User: The target is anhydro-N-acetylmuramic acid kinase from Planococcus.

Target sequence: MKALAESERLGLVVMNEQHIEGAMQFWGDPEVMAASGGATDRETLPLVINAYRKCFETTGLTVFGVIERHSGQLVGACGFNPGEDEEKIELIYHFAVAFWGKGYATEAGALALNLARQKAGIATVYASADPANESSKRVLEKLGFHFIDHRWFDDTQQEEPYYELPIE

Starting minibinder: MSKKKKKSRKFSARMKRYFFNVLLVIIVKRNKNVSDDARDELREFLKDYRKGDDDDFRRLLKEILLRDEED

All structures and effects on binding here are computed predictions, not measurements.

The first step is A13→V/R14→E in the binder's first helix. Their backbones hydrogen-bond to target G37 and S36, respectively, and R14 forms salt bridges with target D155 and E160. What happens?

Model: The predicted effect is strongly negative, so the starting design remains the template for further edits. The variant cannot be placed reliably on the target. Glutamate probably repels the acidic patch, though valine may also crowd the target loop.

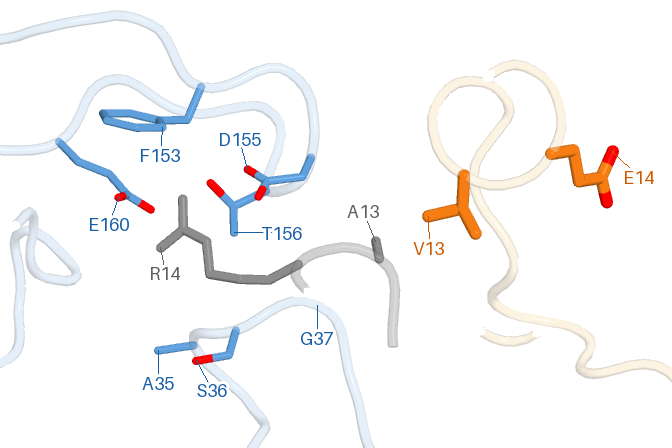
A13→V/R14→E overlaid on the earlier pose near target S36, G37, D155 and E160, with old side chains gray, new ones orange and target residues blue. The close-ups each come from a single predicted structure, whose polar contacts are dashed; some don't hold up in repeat predictions, and the text doesn't count them.

User: What about R39→L in helix 2? The arginine hydrogen-bonds to the backbone of target E84.

Model: It is computed to be neutral, and the template stays. Leucine makes no lasting target contact, while binder R58 gains one with target T44. The lost bond seems dispensable.

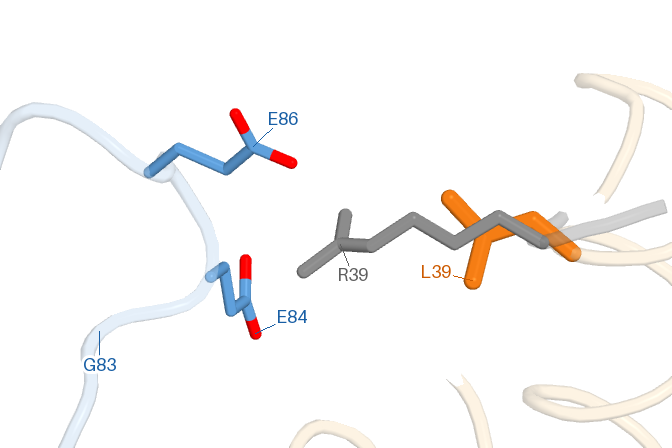
R39→L beside target G83, E84 and E86.

User: Next is S8→K/D68→Y. Binder S8, in the opening loop, grazes target D41, and D68, in helix 3, forms a salt bridge with target K54.

Model: The pair is computed to be favorable and enters the template. K8 still only brushes D41, Y68 has a backbone hydrogen bond to K54 in place of the bridge, and binder M15 reaches target M33. Added positive charge may suit this acidic target, although binder R30 now sits near the like-charged K54. Neither edit can be credited alone.

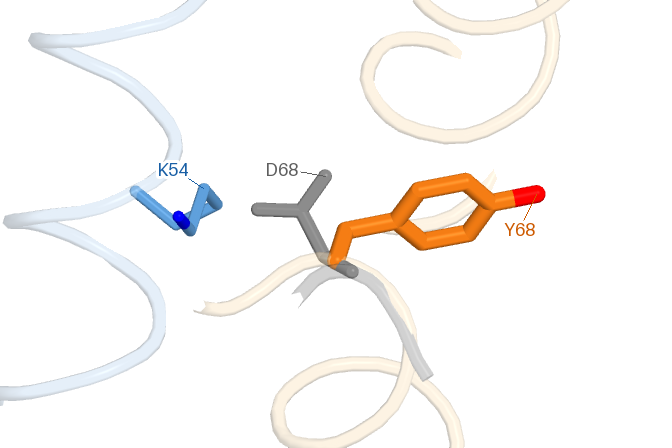
D68→Y beside target K54.

User: And V25→I, where helix 1 rests against target P82?

Model: Little change is predicted, so valine stays. Isoleucine keeps P82 and adds target T59 and E86, while binder M15 leaves target M33. Extra reach toward these polar residues apparently adds little.

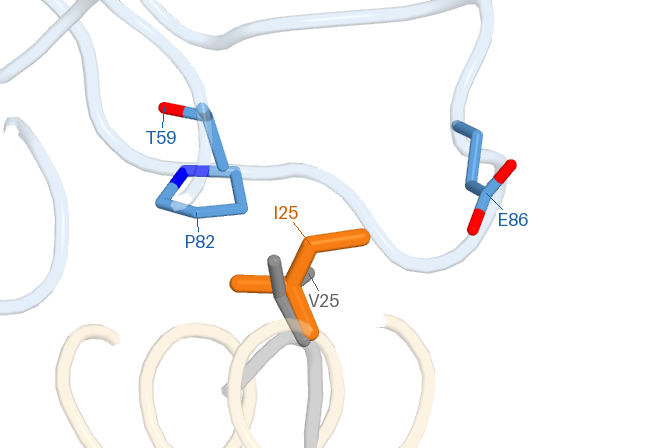
V25→I among target T59, P82 and E86.

User: Farther along that helix, K29 leans on target T58. How does K29→D fare?

Model: The predicted effect is negative, and the edit is dropped. Aspartate still touches T58, as binder V25 now does, so the contacts offer no clear explanation. Negative charge may be less welcome against an acidic target.

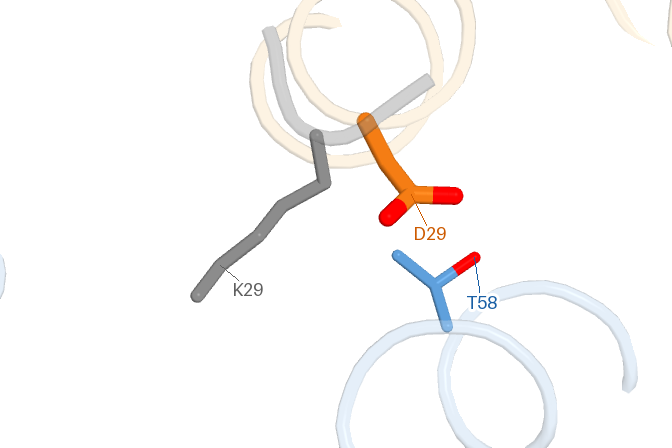
K29→D beside target T58.

User: What does Y18→P do? This helix 1 tyrosine lies against target N81 and I92.

Model: It is computed to be highly unfavorable, leaving the template unchanged. No dependable bound arrangement emerges. Proline removes the aromatic ring from the target's strands and probably distorts the helix too.

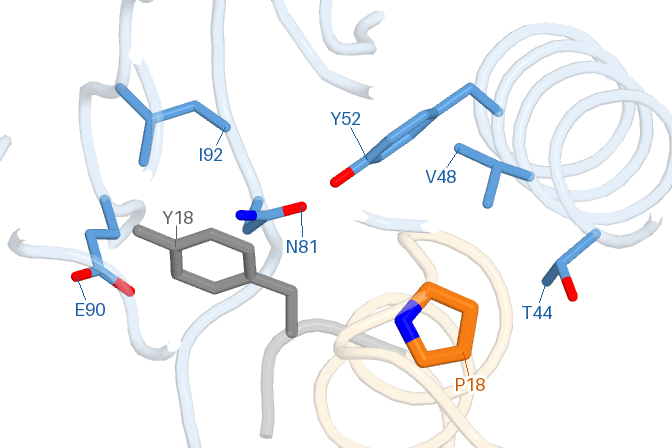
Y18→P superimposed on the earlier pose near target N81, E90 and I92.

User: The next step is R50→S, at a helix 2 position with no persistent target contact.

Model: The predicted effect is strongly positive, and this becomes the template. Serine makes no lasting contact either. Elsewhere, binder A13 settles against target G37, binder R39 pairs with target E86, and binder R43 hydrogen-bonds to the backbone of target E84, while binder M15 loses target M33. The benefit looks indirect, perhaps from a shift in how the helices sit.

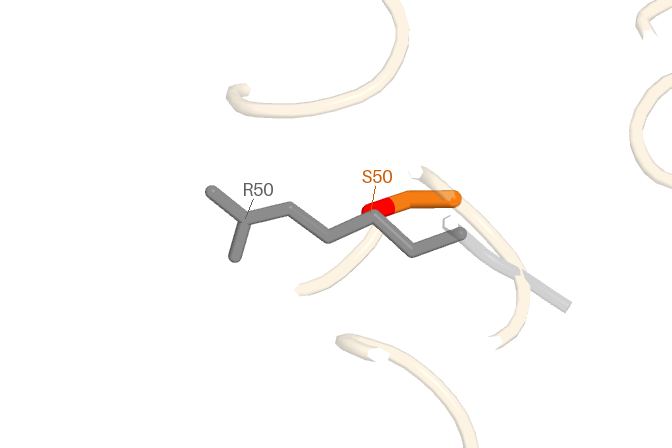
R50→S, with no target residue near enough to show.

User: How about N21→V? In helix 1, the asparagine touches target P82.

Model: This edit is computed to be very unfavorable and is discarded. The binder's placement becomes uncertain. Valine lacks asparagine's hydrogen-bonding amide, and its branched shape may fit poorly so near the target backbone.

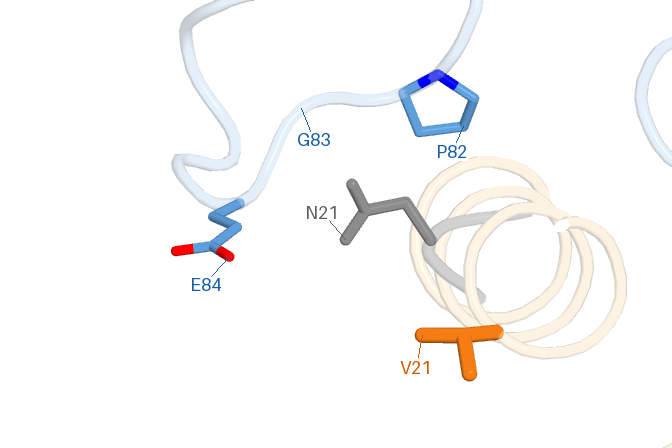
N21→V overlaid on the earlier pose beside target P82, G83 and E84.

User: K47 in helix 2 forms a salt bridge with target E84. What follows from K47→R?

Model: The predicted effect is neutral, so lysine remains. Arginine keeps the bridge, and E84 gains contact with binder F20 while losing its bond to binder R43. Either positive side chain seems adequate.

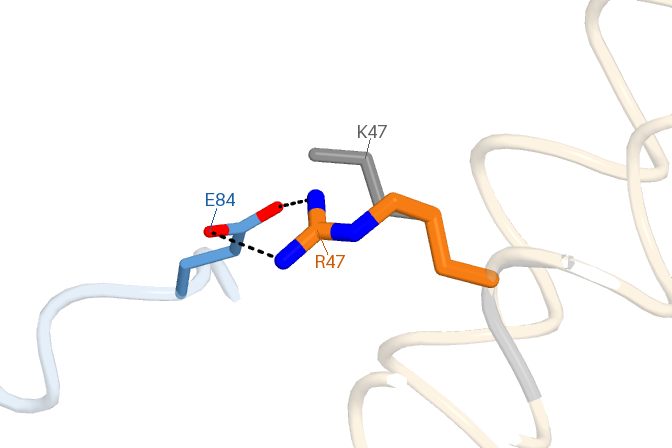
K47→R beside target E84.

User: Now K10→Y/F19→W. Binder loop residue K10 hydrogen-bonds through its backbone to target D41 and T44, and F19 in helix 1 nestles against target V48, A51 and Y52.

Model: Together they are computed to be unfavorable, and neither is kept. Y10 touches D41 without those hydrogen bonds, W19 loses A51, and binder F11 and M15 leave V48. Tryptophan may be too bulky, or tyrosine may unsettle the loop; this step cannot separate them.

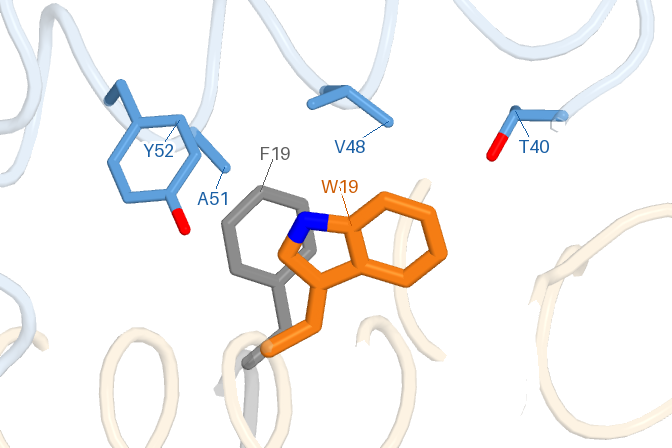
F19→W among target V48, A51 and Y52.

User: What about L61→M, where helix 3 meets target L47?

Model: It makes essentially no predicted difference, and the template holds. Methionine still meets L47, though binder L65 no longer does. A similarly sized hydrophobic side chain seems to serve equally well.

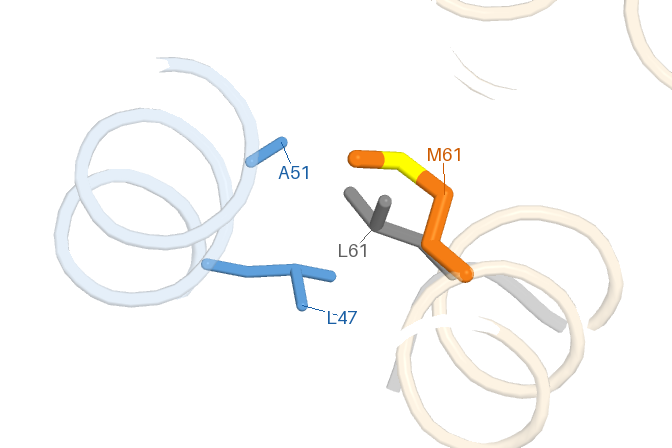
L61→M near target L47 and A51.

User: Just before helix 1, binder S12 hydrogen-bonds to the backbones of target S36 and G38, and through its own backbone to target T40. What does S12→Y give?

Model: A large negative effect is predicted, so serine stays. No trustworthy pose is found. A small hydroxyl side chain can tuck against this glycine-rich target loop, where a ring probably has no room.

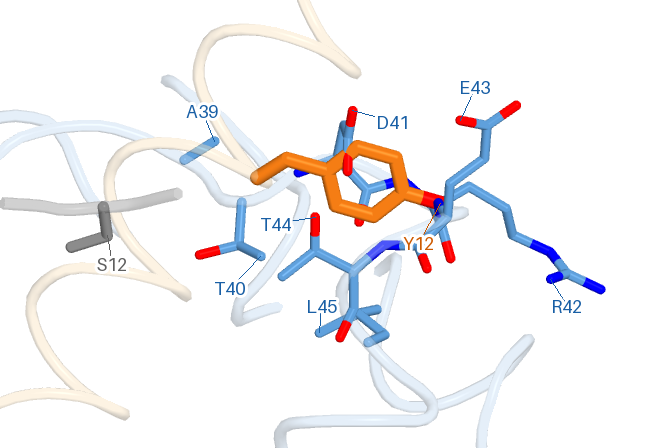
S12→Y superimposed on the earlier pose near target A39, T40, D41 and T44.

User: Next comes I26→L/L65→W. I26 in helix 1 touches target K54, and L65 in helix 3 touches target L47, N50 and A51.

Model: The combination is computed to be strongly unfavorable and is set aside. L26 adds target T58, while W65 trades L47 for K54. Binder Y18 loses target E90, and binder F19 loses target Y52. Tryptophan's bulk might displace helix 1, but the leucine could contribute too.

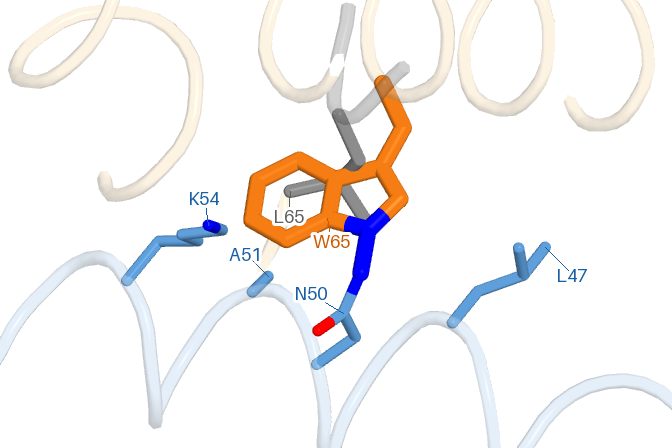
L65→W among target L47, N50, A51 and K54.

User: And F20→K? This helix 1 phenylalanine only skims target E84.

Model: The predicted effect is positive, and K20 joins the template. Lysine forms a salt bridge with E84, likely a better match for that carboxylate than a nonpolar ring.

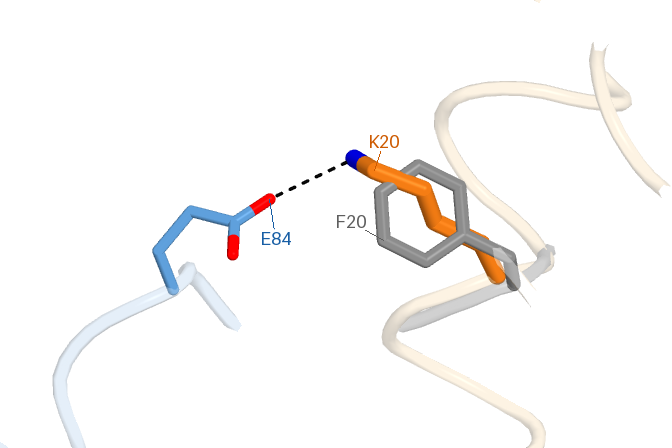
F20→K beside target E84.

User: What happens with L46→R in helix 2, where leucine has no regular contact with the target?

Model: It is computed to be very unfavorable, so leucine is retained. Arginine bridges to target E84, but the salt bridges from binder K51 to target D154 and from binder R58 to target D41 disappear. Leucine may support the binder's own fold, which a new charge pair would not make up for.

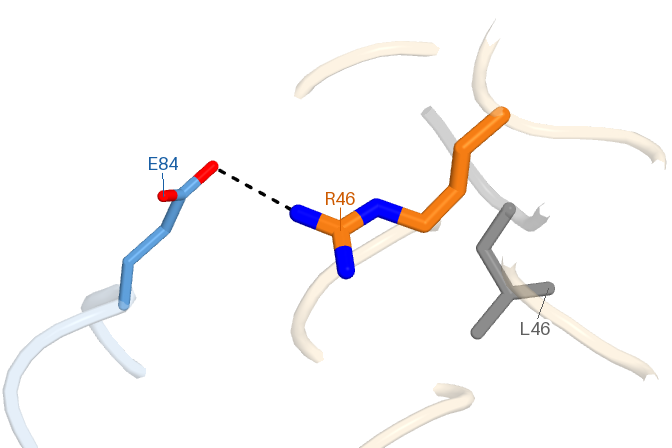
L46→R beside target E84.

User: Binder I26 now lies against target K54 and C55. How does I26→R do?

Model: The predicted effect is sharply negative, and the template is unchanged. The variant has no well-defined position on the target. Arginine probably spoils close packing and brings positive charge up against K54.

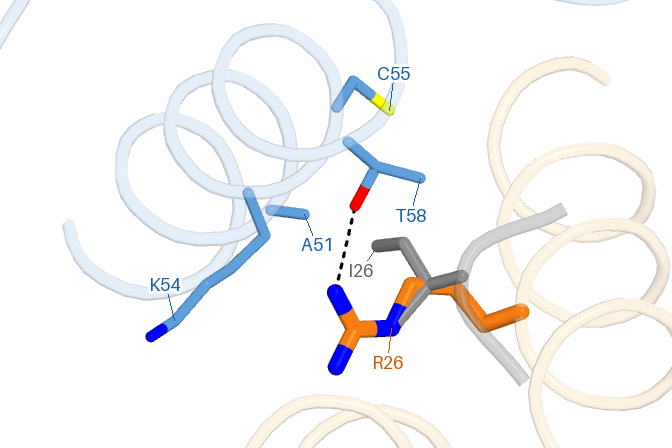
I26→R overlaid on the earlier pose near target A51, K54, C55 and T58.

User: What about F19→M, at the binder position facing target V48, A51 and Y52?

Model: This step is computed to be neutral, so phenylalanine stays. Methionine covers the same residues, suggesting that hydrophobic fit matters more than aromaticity. Binder S12 exchanges its hydrogen bonds to target S36 and G38 for packing against that loop.

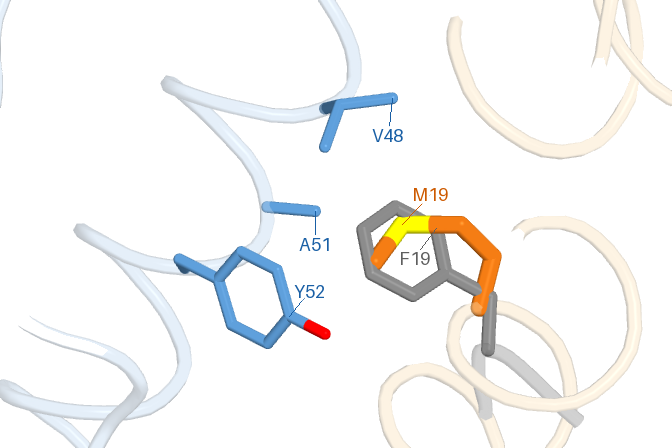
F19→M among target V48, A51 and Y52.

User: And D56→E, in helix 3, where aspartate has no consistent target partner?

Model: No appreciable effect is predicted, and the edit is not adopted. Glutamate also lacks a partner and keeps the charge, so the interface probably sees little difference.

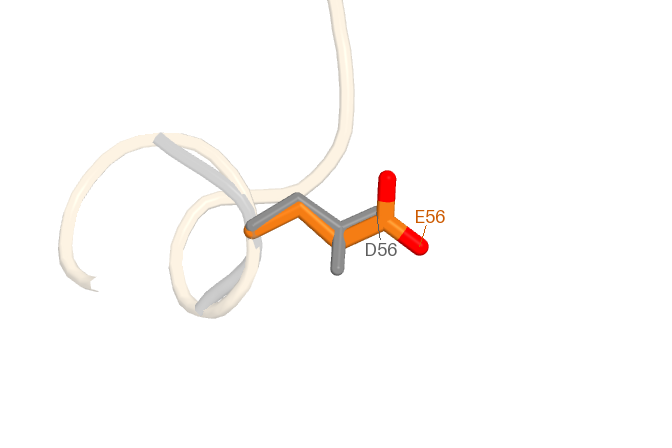
D56→E, with no target residue close enough to draw.

User: Which design comes out best, and what does this target want from a binder?

Model: The best carries S8→K/F20→K/R50→S/D68→Y. It is computed to be far more favorable than the start, with a confidently predicted interface.

Final sequence: MSKKKKKKRKFSARMKRYFKNVLLVIIVKRNKNVSDDARDELREFLKDYSKGDDDDFRRLLKEILLRYEED

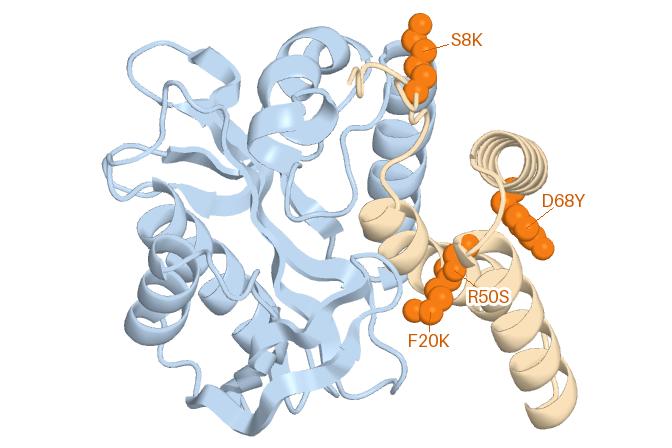
The final complex, with the target pale blue, the binder pale orange and side chains that differ from the start as orange spheres.

The predictions favor an interface carried by helix 1 and the loop before it. Small residues at binder S12 and A13 suit the target's glycine-rich loop, beside the backbone hydrogen bonds of binder K10. Positive side chains suit the acidic patches: binder R14 and R17 at target E90, D155 and E160, and binder K20 at target E84.

For packing, they favor keeping the binder's aromatic Y18, polar N21 and compact hydrophobic I26. Position 19 accepts phenylalanine or methionine against target V48, A51 and Y52, and position 61 in helix 3 accepts leucine or methionine against target L47. Outside direct contact, they prefer serine to arginine at binder position 50, and leucine to arginine at 46, even though arginine there adds a salt bridge.

In the binder, the predictions argue against a large ring at 12, proline at 18, valine at 21, arginine at 26 and aspartate at 29. Charge reversal at 14 and tryptophan at 19 or 65 also look risky, though each appears only alongside another edit.